# Designing a minibinder for a Thomasclavelia DUF3795 protein

How can a small protein grip a surface where exposed aromatic rings lie beside loops rich in lysine and arginine? Covering the rings is favorable, but stripping water from charges is costly. This site on a DUF3795 domain-containing protein from Thomasclavelia poses that problem.

Target sequence: MKDYHRKNHEFSLCGLACNLCVMYLGKYCPGCGNGNQSCRLKRCAIDHGKLEFCNQCHEFPCYKYEGRDEYDSFITIRNRYKDFEQLSELGETVFIARLKQKANILKYLLDNYNDGRKKTFYCLAVNLLDLKDLQIVMEQIDEVILESDSLKIKAAKCVDCFNEMAKQRNIVLKLNKKKKEKK

Starting 91-residue binder: SKKKEIAEKLIELAELIQASADDPEKRNKHQYAFFRFLRDYFEYNDDPEFFRLLGFDNDDDEDYDPFDAVEGMFDGDDLELFIERLRKFLN

Predicted starting complex, target first:
């Protein structure tokens, strides 16, 4: 397990866009295969010849994915299979370049339109929406933001633009969290 | 009580962050453990009063995840004040 070093820190072994994750952006997580904490899938990948991505395994999605698709954590899992399909279709170079373009959009939003309360929302929105839709949303944002707007108003306008696009795509821009249980 | 055990663990994790100030990699790992522990508690427990007691904003803004407030507290905020709130809760 100690010598497992993945090439791609932007897209995890299990199909998560790490460069759009609040924990990766905050440097609390070094990225999958770059010194991250123990993971059952990480051990499995090592045992299967140090896999770069789980979808390189003929058994994917295997029994180890049971329960992993139910809830989001600090990062949404909802695009896992769509993203793995795009990775296979586009190839690694093109797919990772697309993720970097999303990360540039995210950085712009965080640098300019975060009122201290929108980091999780922007990370989620940029992850779930396709790059073409994000580009449309960013143009809409540029049209409605006034230089004189307060940061809180700028953030609210951004959220409105993202929510309108998400509605058109039937995408819910909230993390799907575990249900609370009685004890 | 279970909340007192949670508060004691949060203090422990916060103190590990403080003790690691000179080692960014170690500090980042302790921050990760802190955020994960806090999220695990609030994921399973609807406890807005405890969240506010910890000093975090718990507005009903639909697009606001309370975790943004937790992270913002540690981006240069005073961990000593956070620990003090928890110790007061334990009294």
């Amino acid at each position: 397990m100690k010598d497992y070093h993945r090439k791609n820190h932007e897209f995890s072994l299990c199909g998560l866009a790490c460069n759009l994750c609040v924990m990766y952006l905050g440097k609390y997580c070094p990225g999958c295969g770059n010194g991250n904490q123990s993971c059952r899938l990480k051990r499995c990948a090592i045992d299967h010849g140090k896999l770069e991505f789980c979808n390189q395994c003929h058994e994917f999605p295997c029994y180890k994915y049971e329960g992993r698709d139910e809830y989001d954590s600090f990062i949404t899992i909802r695009n896992r299979y769509k993203d793995f399909e795009q990775l296979s279709e586009l190839g690694e170079t093109v797919f990772i370049a697309r993720l970097k373009q999303k990360a540039n959009i995210l950085k712009y939003l965080l640098d300019n339109y975060n009122d201290g309360r929108k980091k999780t929302f922007y990370c989620l929105a940029v992850n779930l929406l396709d790059l073409k839709d994000l580009q449309i949303v960013m143009e809409q944002i540029d049209e409605v933001i006034l230089e004189s707007d307060s940061l809180k108003i700028k953030a609210a306008k951004c959220v409105d633009c993202f929510n309108e696009m998400a509605k058109q795509r039937n995408i819910v821009l909230k993390l799907n969290k575990k249900k609370k249980e009685k004890k | 009580s279970k909340k007192k055990e949670i508060a004691e663990k949060l203090i422990e994790l916060a103190e590990l962050i403080q003790a690691s100030a000179d080692d960014p990699e170690k500090r980042n790992k302790h921050q990760y453990a802190f955020f994960r522990f806090l999220r695990d508690y609030f994921e399973y427990n609807d406890d807005p009063e405890f969240f506010r007691l910890l000093g975090f904003d718990n507005d009903d803004d639909e697009d606001y995840d309370p975790f943004d407030a937790v992270e913002g507290m540690f981006d240069g905020d005073d961990l000593e004040l956070f620990i003090e709130r928890l110790r007061k809760f334990l009294n």

All structures and outcomes here are computed rather than measured, with each substitution's effect inferred from a predicted interface. Each variant is built on and compared with the reference, the best design so far, and only improvements carry forward. Residues belong to the binder unless marked as the target's.

## 1. F35V/D68Y

Q: What does F35V/D68Y do?

A: Computed binding drops sharply. In helix 2, F35 rests against target M23 and Y28, while D68 in helix 4 hydrogen-bonds to the target backbone from K118 to T120. The variant has no reliable pose, so the two losses cannot be weighed separately.

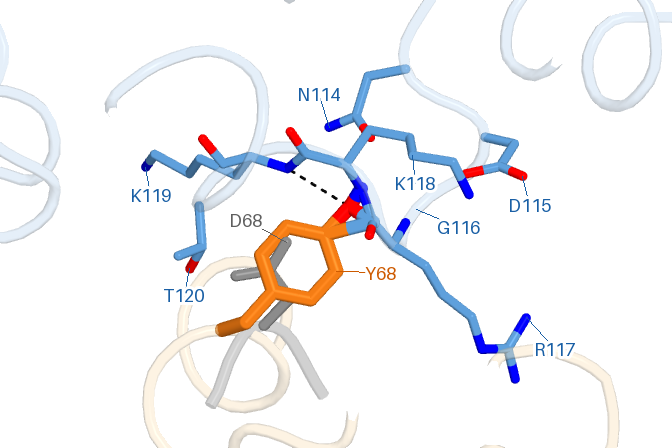
D68Y beside target N114 through T120, with the old side chain gray, the new one orange and target residues blue. Throughout, dashed lines are the polar contacts of just the one model drawn; the text counts only contacts that most of the models share.

## 2. N28H/D59W

Q: How does N28H/D59W fare?

A: Predicted binding is essentially unchanged. H28 preserves helix 2's hydrogen bond to the target K27 backbone. Loop residue 59 trades a salt bridge with target R117 for contact with target K180, suggesting that bridge is dispensable.

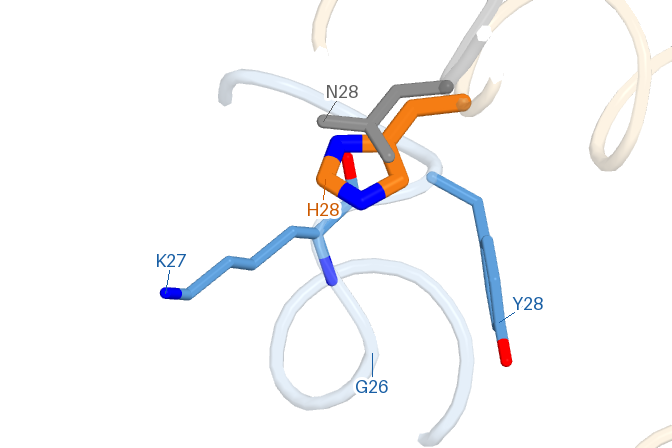
N28H beside target G26, K27 and Y28.

## 3. Y64F/E71D

Q: What follows from Y64F/E71D?

A: Computed binding stays about level. Loop residue F64 still lies against target R117, and D71 in helix 4 still bonds with target Y28 and K119. Neither tyrosine's hydroxyl nor glutamate's extra length seems necessary.

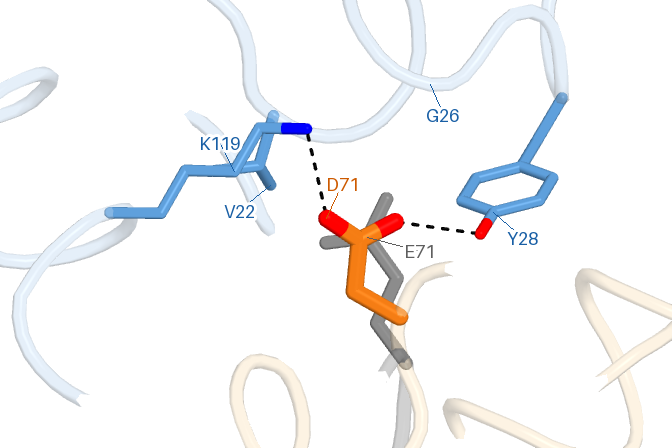
E71D near target Y28 and K119.

## 4. D57S/D68N

Q: What happens with D57S/D68N?

A: The variant is predicted to bind worse. Loop residue S57 replaces a salt bridge to target R117 with a hydrogen bond. N68 loses aspartate's hydrogen bonds and only grazes the target loop, whose backbone probably prefers a charged acceptor.

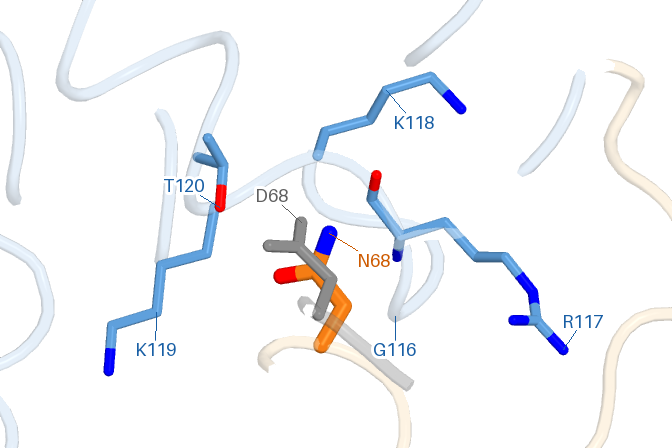
D68N beside target G116 through T120.

## 5. D46E/D63Y

Q: How does D46E/D63Y compare?

A: Computed binding goes up, making this the reference. Both positions lie in loops. Y63 keeps contact with target F121 and V159, reaches target K174 and hydrogen-bonds to target N163. E46 leaves target K180, so the larger aromatic side chain is the likelier contributor.

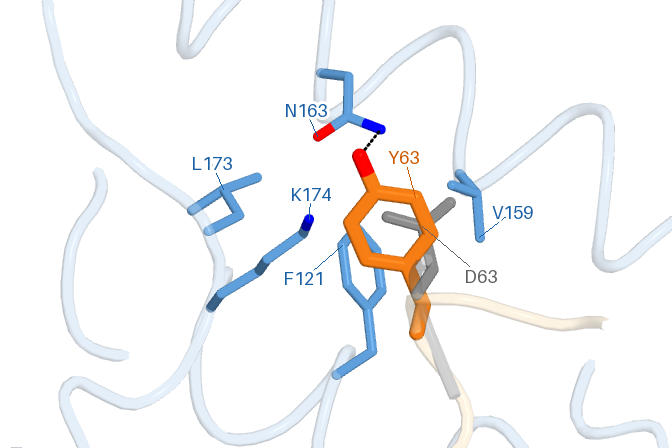
D63Y among target F121, V159, N163 and K174.

## 6. R39A/Y64E

Q: What comes of R39A/Y64E?

A: It is predicted to destabilize the complex greatly. A39 in helix 2 still touches target F74, but E64 moves from target R117 to target F121, and neighboring D61 and E62 lose salt bridges. Another acid may unsettle this already acidic loop.

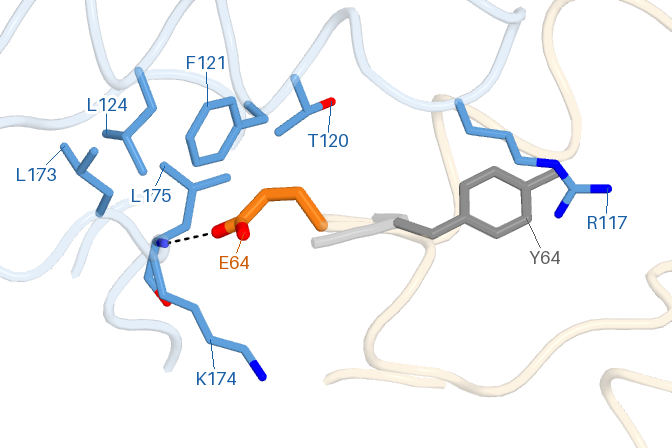
Y64E near target R117, F121 and K174.

## 7. N45Y/F74K

Q: What is the effect of N45Y/F74K?

A: These loop substitutions are predicted to boost binding, and both are kept. Binder K74 lies against target Y28, whereas binder F74 had no lasting contact. Y45 finds no steady partner, so lysine's fit against the ring may explain the gain.

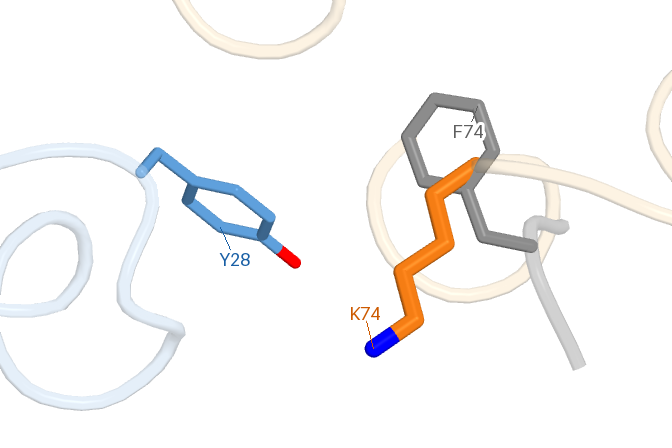
Binder F74K beside target Y28.

## 8. F35W/Y45L

Q: How does F35W/Y45L perform?

A: A weaker binder is expected. W35 retains target M23 and Y28 but loses target F74, while position 45 remains unengaged. Tryptophan may be too bulky for this patch.

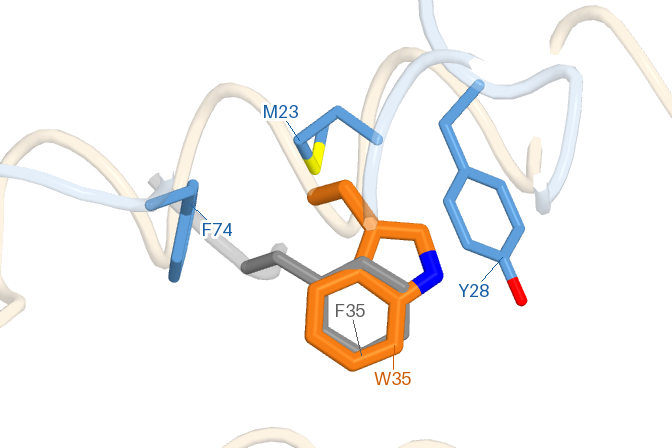
F35W among target M23, Y28 and F74.

## 9. F35M/R39G

Q: What does F35M/R39G change?

A: Computed binding falls steeply. Both positions lose target F74, arginine's hydrogen bond to the target S73 backbone disappears, and the binder shifts. G39 bonds to target K177 through its backbone, but glycine may also loosen helix 2.

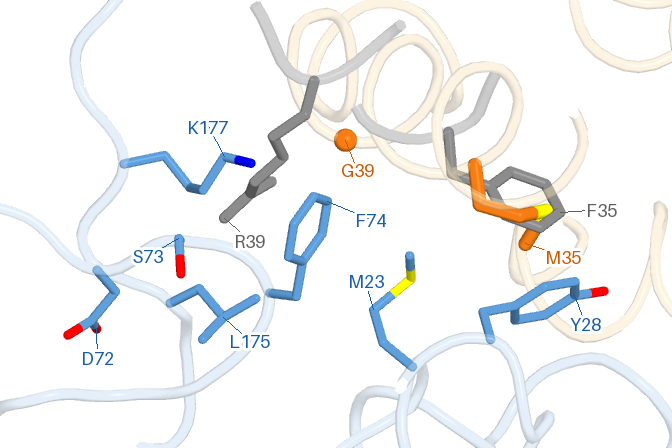
F35M/R39G near target M23, Y28, S73, F74 and K177.

## 10. N28R/D68Y

Q: Where does N28R/D68Y lead?

A: The variant is predicted to bind far worse. R28 gives up the bond to the target K27 backbone. Y68 leans on target G116 and R117 without aspartate's hydrogen bonds, again suggesting that this loop needs a small acid.

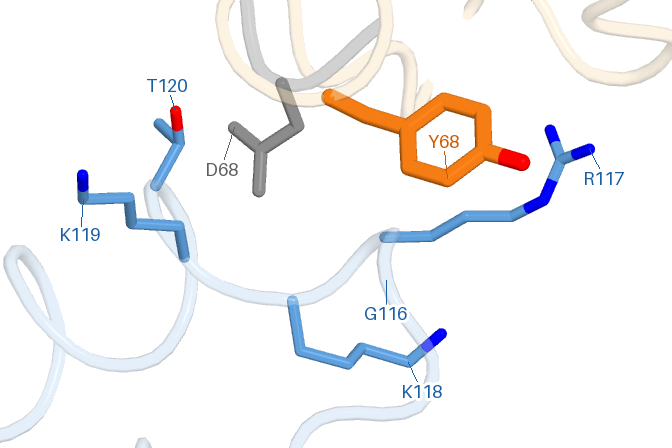
D68Y alongside target G116 through T120.

## 11. R39M/E62Q

Q: What about R39M/E62Q?

A: It is predicted to diminish binding greatly. M39 touches target F74 but loses the bond to target S73, loop residue Q62 forfeits the salt bridge to target K174, and the pose moves. Nonpolar contact apparently cannot replace these polar links.

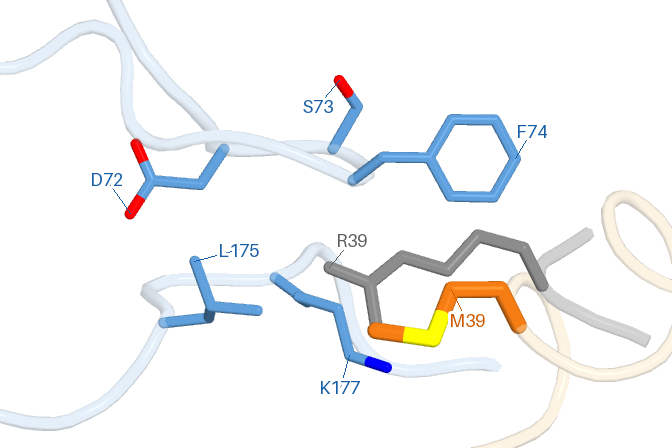
R39M near target S73, F74 and K177.

## 12. F42R/Y64K

Q: How does F42R/Y64K turn out?

A: A much weaker binder is expected. R42 in helix 2 gains hydrogen bonds to the target backbone at D72, S73 and N176, but K64 loses target R117, perhaps through charge repulsion. F42 had no steady target partner and may instead support the binder's fold.

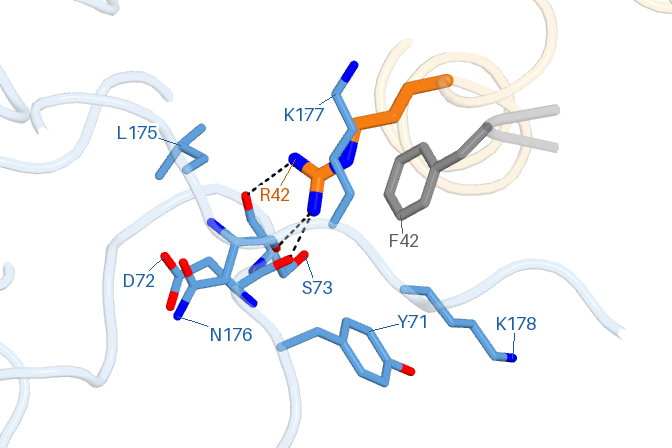
F42R near target D72, S73, N176 and K177.

## 13. D40S/E43V

Q: What results from D40S/E43V?

A: Computed binding holds roughly steady. Position 40 stays off the target, and position 43 exchanges target K180 for target K178. These helix 2 acids appear peripheral.

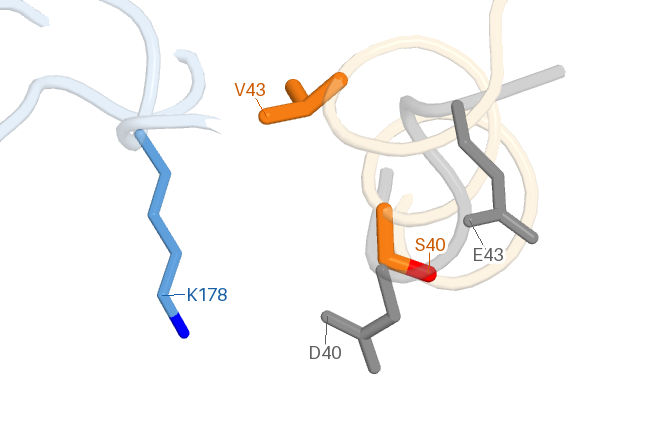
D40S/E43V with target K178, the old binder overlaid on the new pose.

## 14. R39Y/Y63V

Q: How does R39Y/Y63V affect the complex?

A: It is predicted to destabilize it severely. Y39 touches target F74 without bonding to target S73, and the binder repositions. V63 abandons the patch around target F121 and N163, perhaps lacking the reach to cover it.

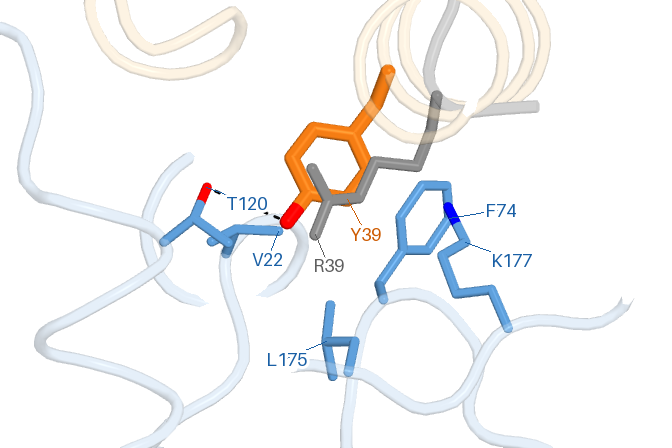
R39Y near target F74 and K177, the old binder overlaid on the new pose.

## 15. F35L/F67I

Q: What does F35L/F67I bring?

A: Computed binding goes down sharply. L35 loses target F74, and I67 in helix 4 loses target M23. Both remain hydrophobic, so the patch seems to favor phenylalanine's size and flat shape.

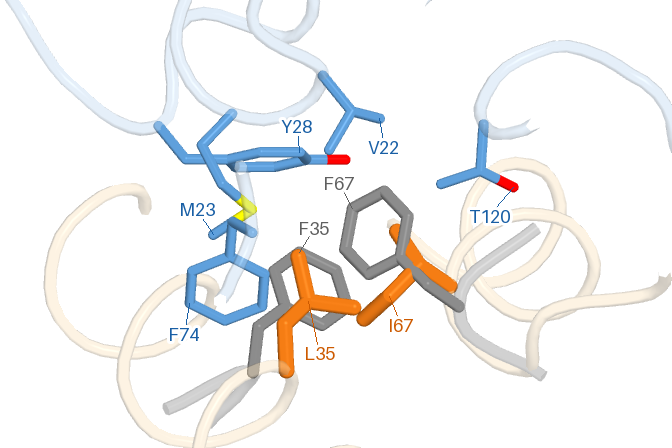
F35L/F67I among target V22, M23, Y28 and F74.

## 16. R36M/Y44S

Q: What happens with R36M/Y44S?

A: This helix 2 pair is predicted to stabilize the complex and joins the reference. M36 settles against target F74, which R36 only brushed, and R39 gains a hydrogen bond to target S73. S44 scarcely reaches target K180, so methionine's nonpolar contact is the more plausible cause.

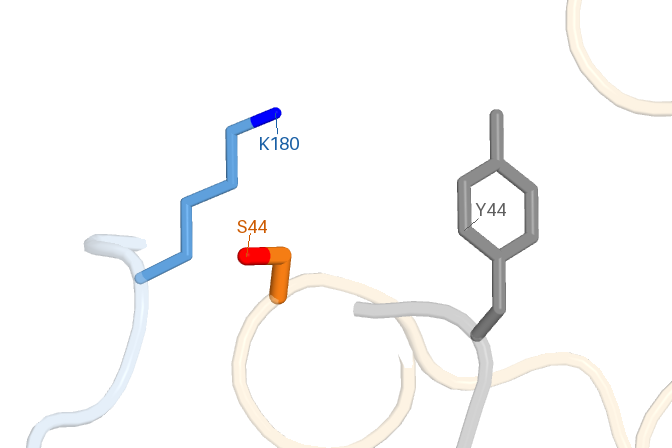
Y44S with target K180, the old binder overlaid on the new pose.

## 17. Q31L/Y64E

Q: How does Q31L/Y64E fare?

A: It is predicted to bind much worse. L31 in helix 2 still meets target Y28. E64 gains a salt bridge to target K174 but leaves target R117, which also loses its bridge to D59. As in variant 6, removing the ring at 64 looks costly.

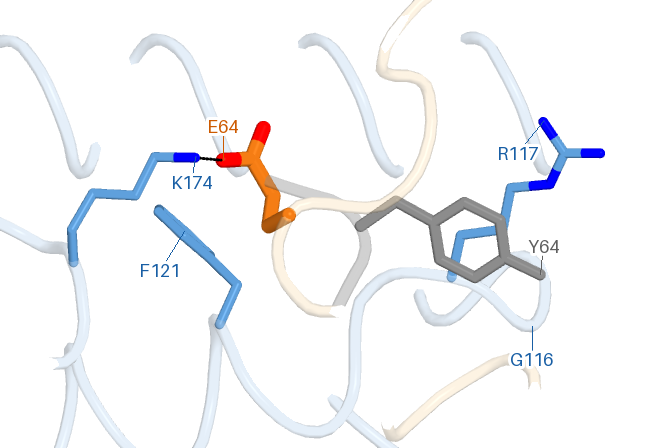
Y64E among target R117, F121 and K174.

## What this target wants

The best design is variant 16, carrying R36M/Y44S/N45Y/D46E/D63Y/F74K. It is predicted to bind far better than the start, with a confidently modelled interface.

Final sequence: SKKKEIAEKLIELAELIQASADDPEKRNKHQYAFFMFLRDYFESYEDPEFFRLLGFDNDDDEYYDPFDAVEGMKDGDDLELFIERLRKFLN

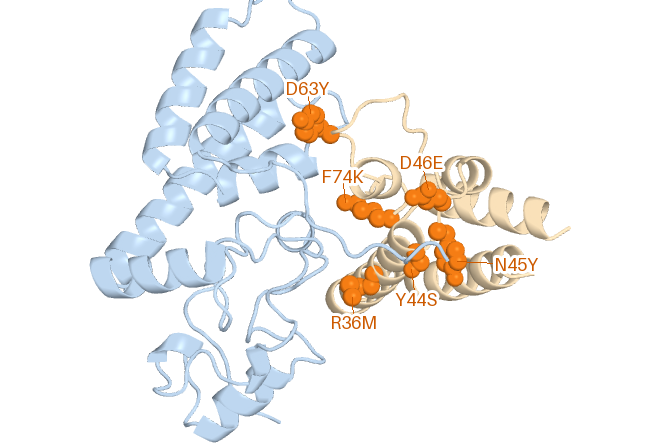
The final complex, with the target pale blue, the binder pale orange and side chains that differ from the start as orange spheres.

Because substitutions come in pairs, individual preferences are inferences. The predictions favor covering target M23, Y28 and F74 with aromatic and nonpolar side chains: Y32, F35, M36 and F67, with binder K74 alongside. They also favor tyrosine at 63 against target F121 and N163, and tyrosine or phenylalanine at 64 against target R117.

The favored polar anchors are aspartate at 68, facing the target K118–T120 backbone, and arginine at 39, beside target S73. Acids at 62 and 71 pair with target lysines, while those at 40, 43 and 59 appear replaceable.

The predictions argue against replacing R39 or D68, reshaping the phenylalanines at 35 and 67, or putting a charge at 64. Even on this basic surface, a new salt bridge may not repay the loss of a well-placed ring.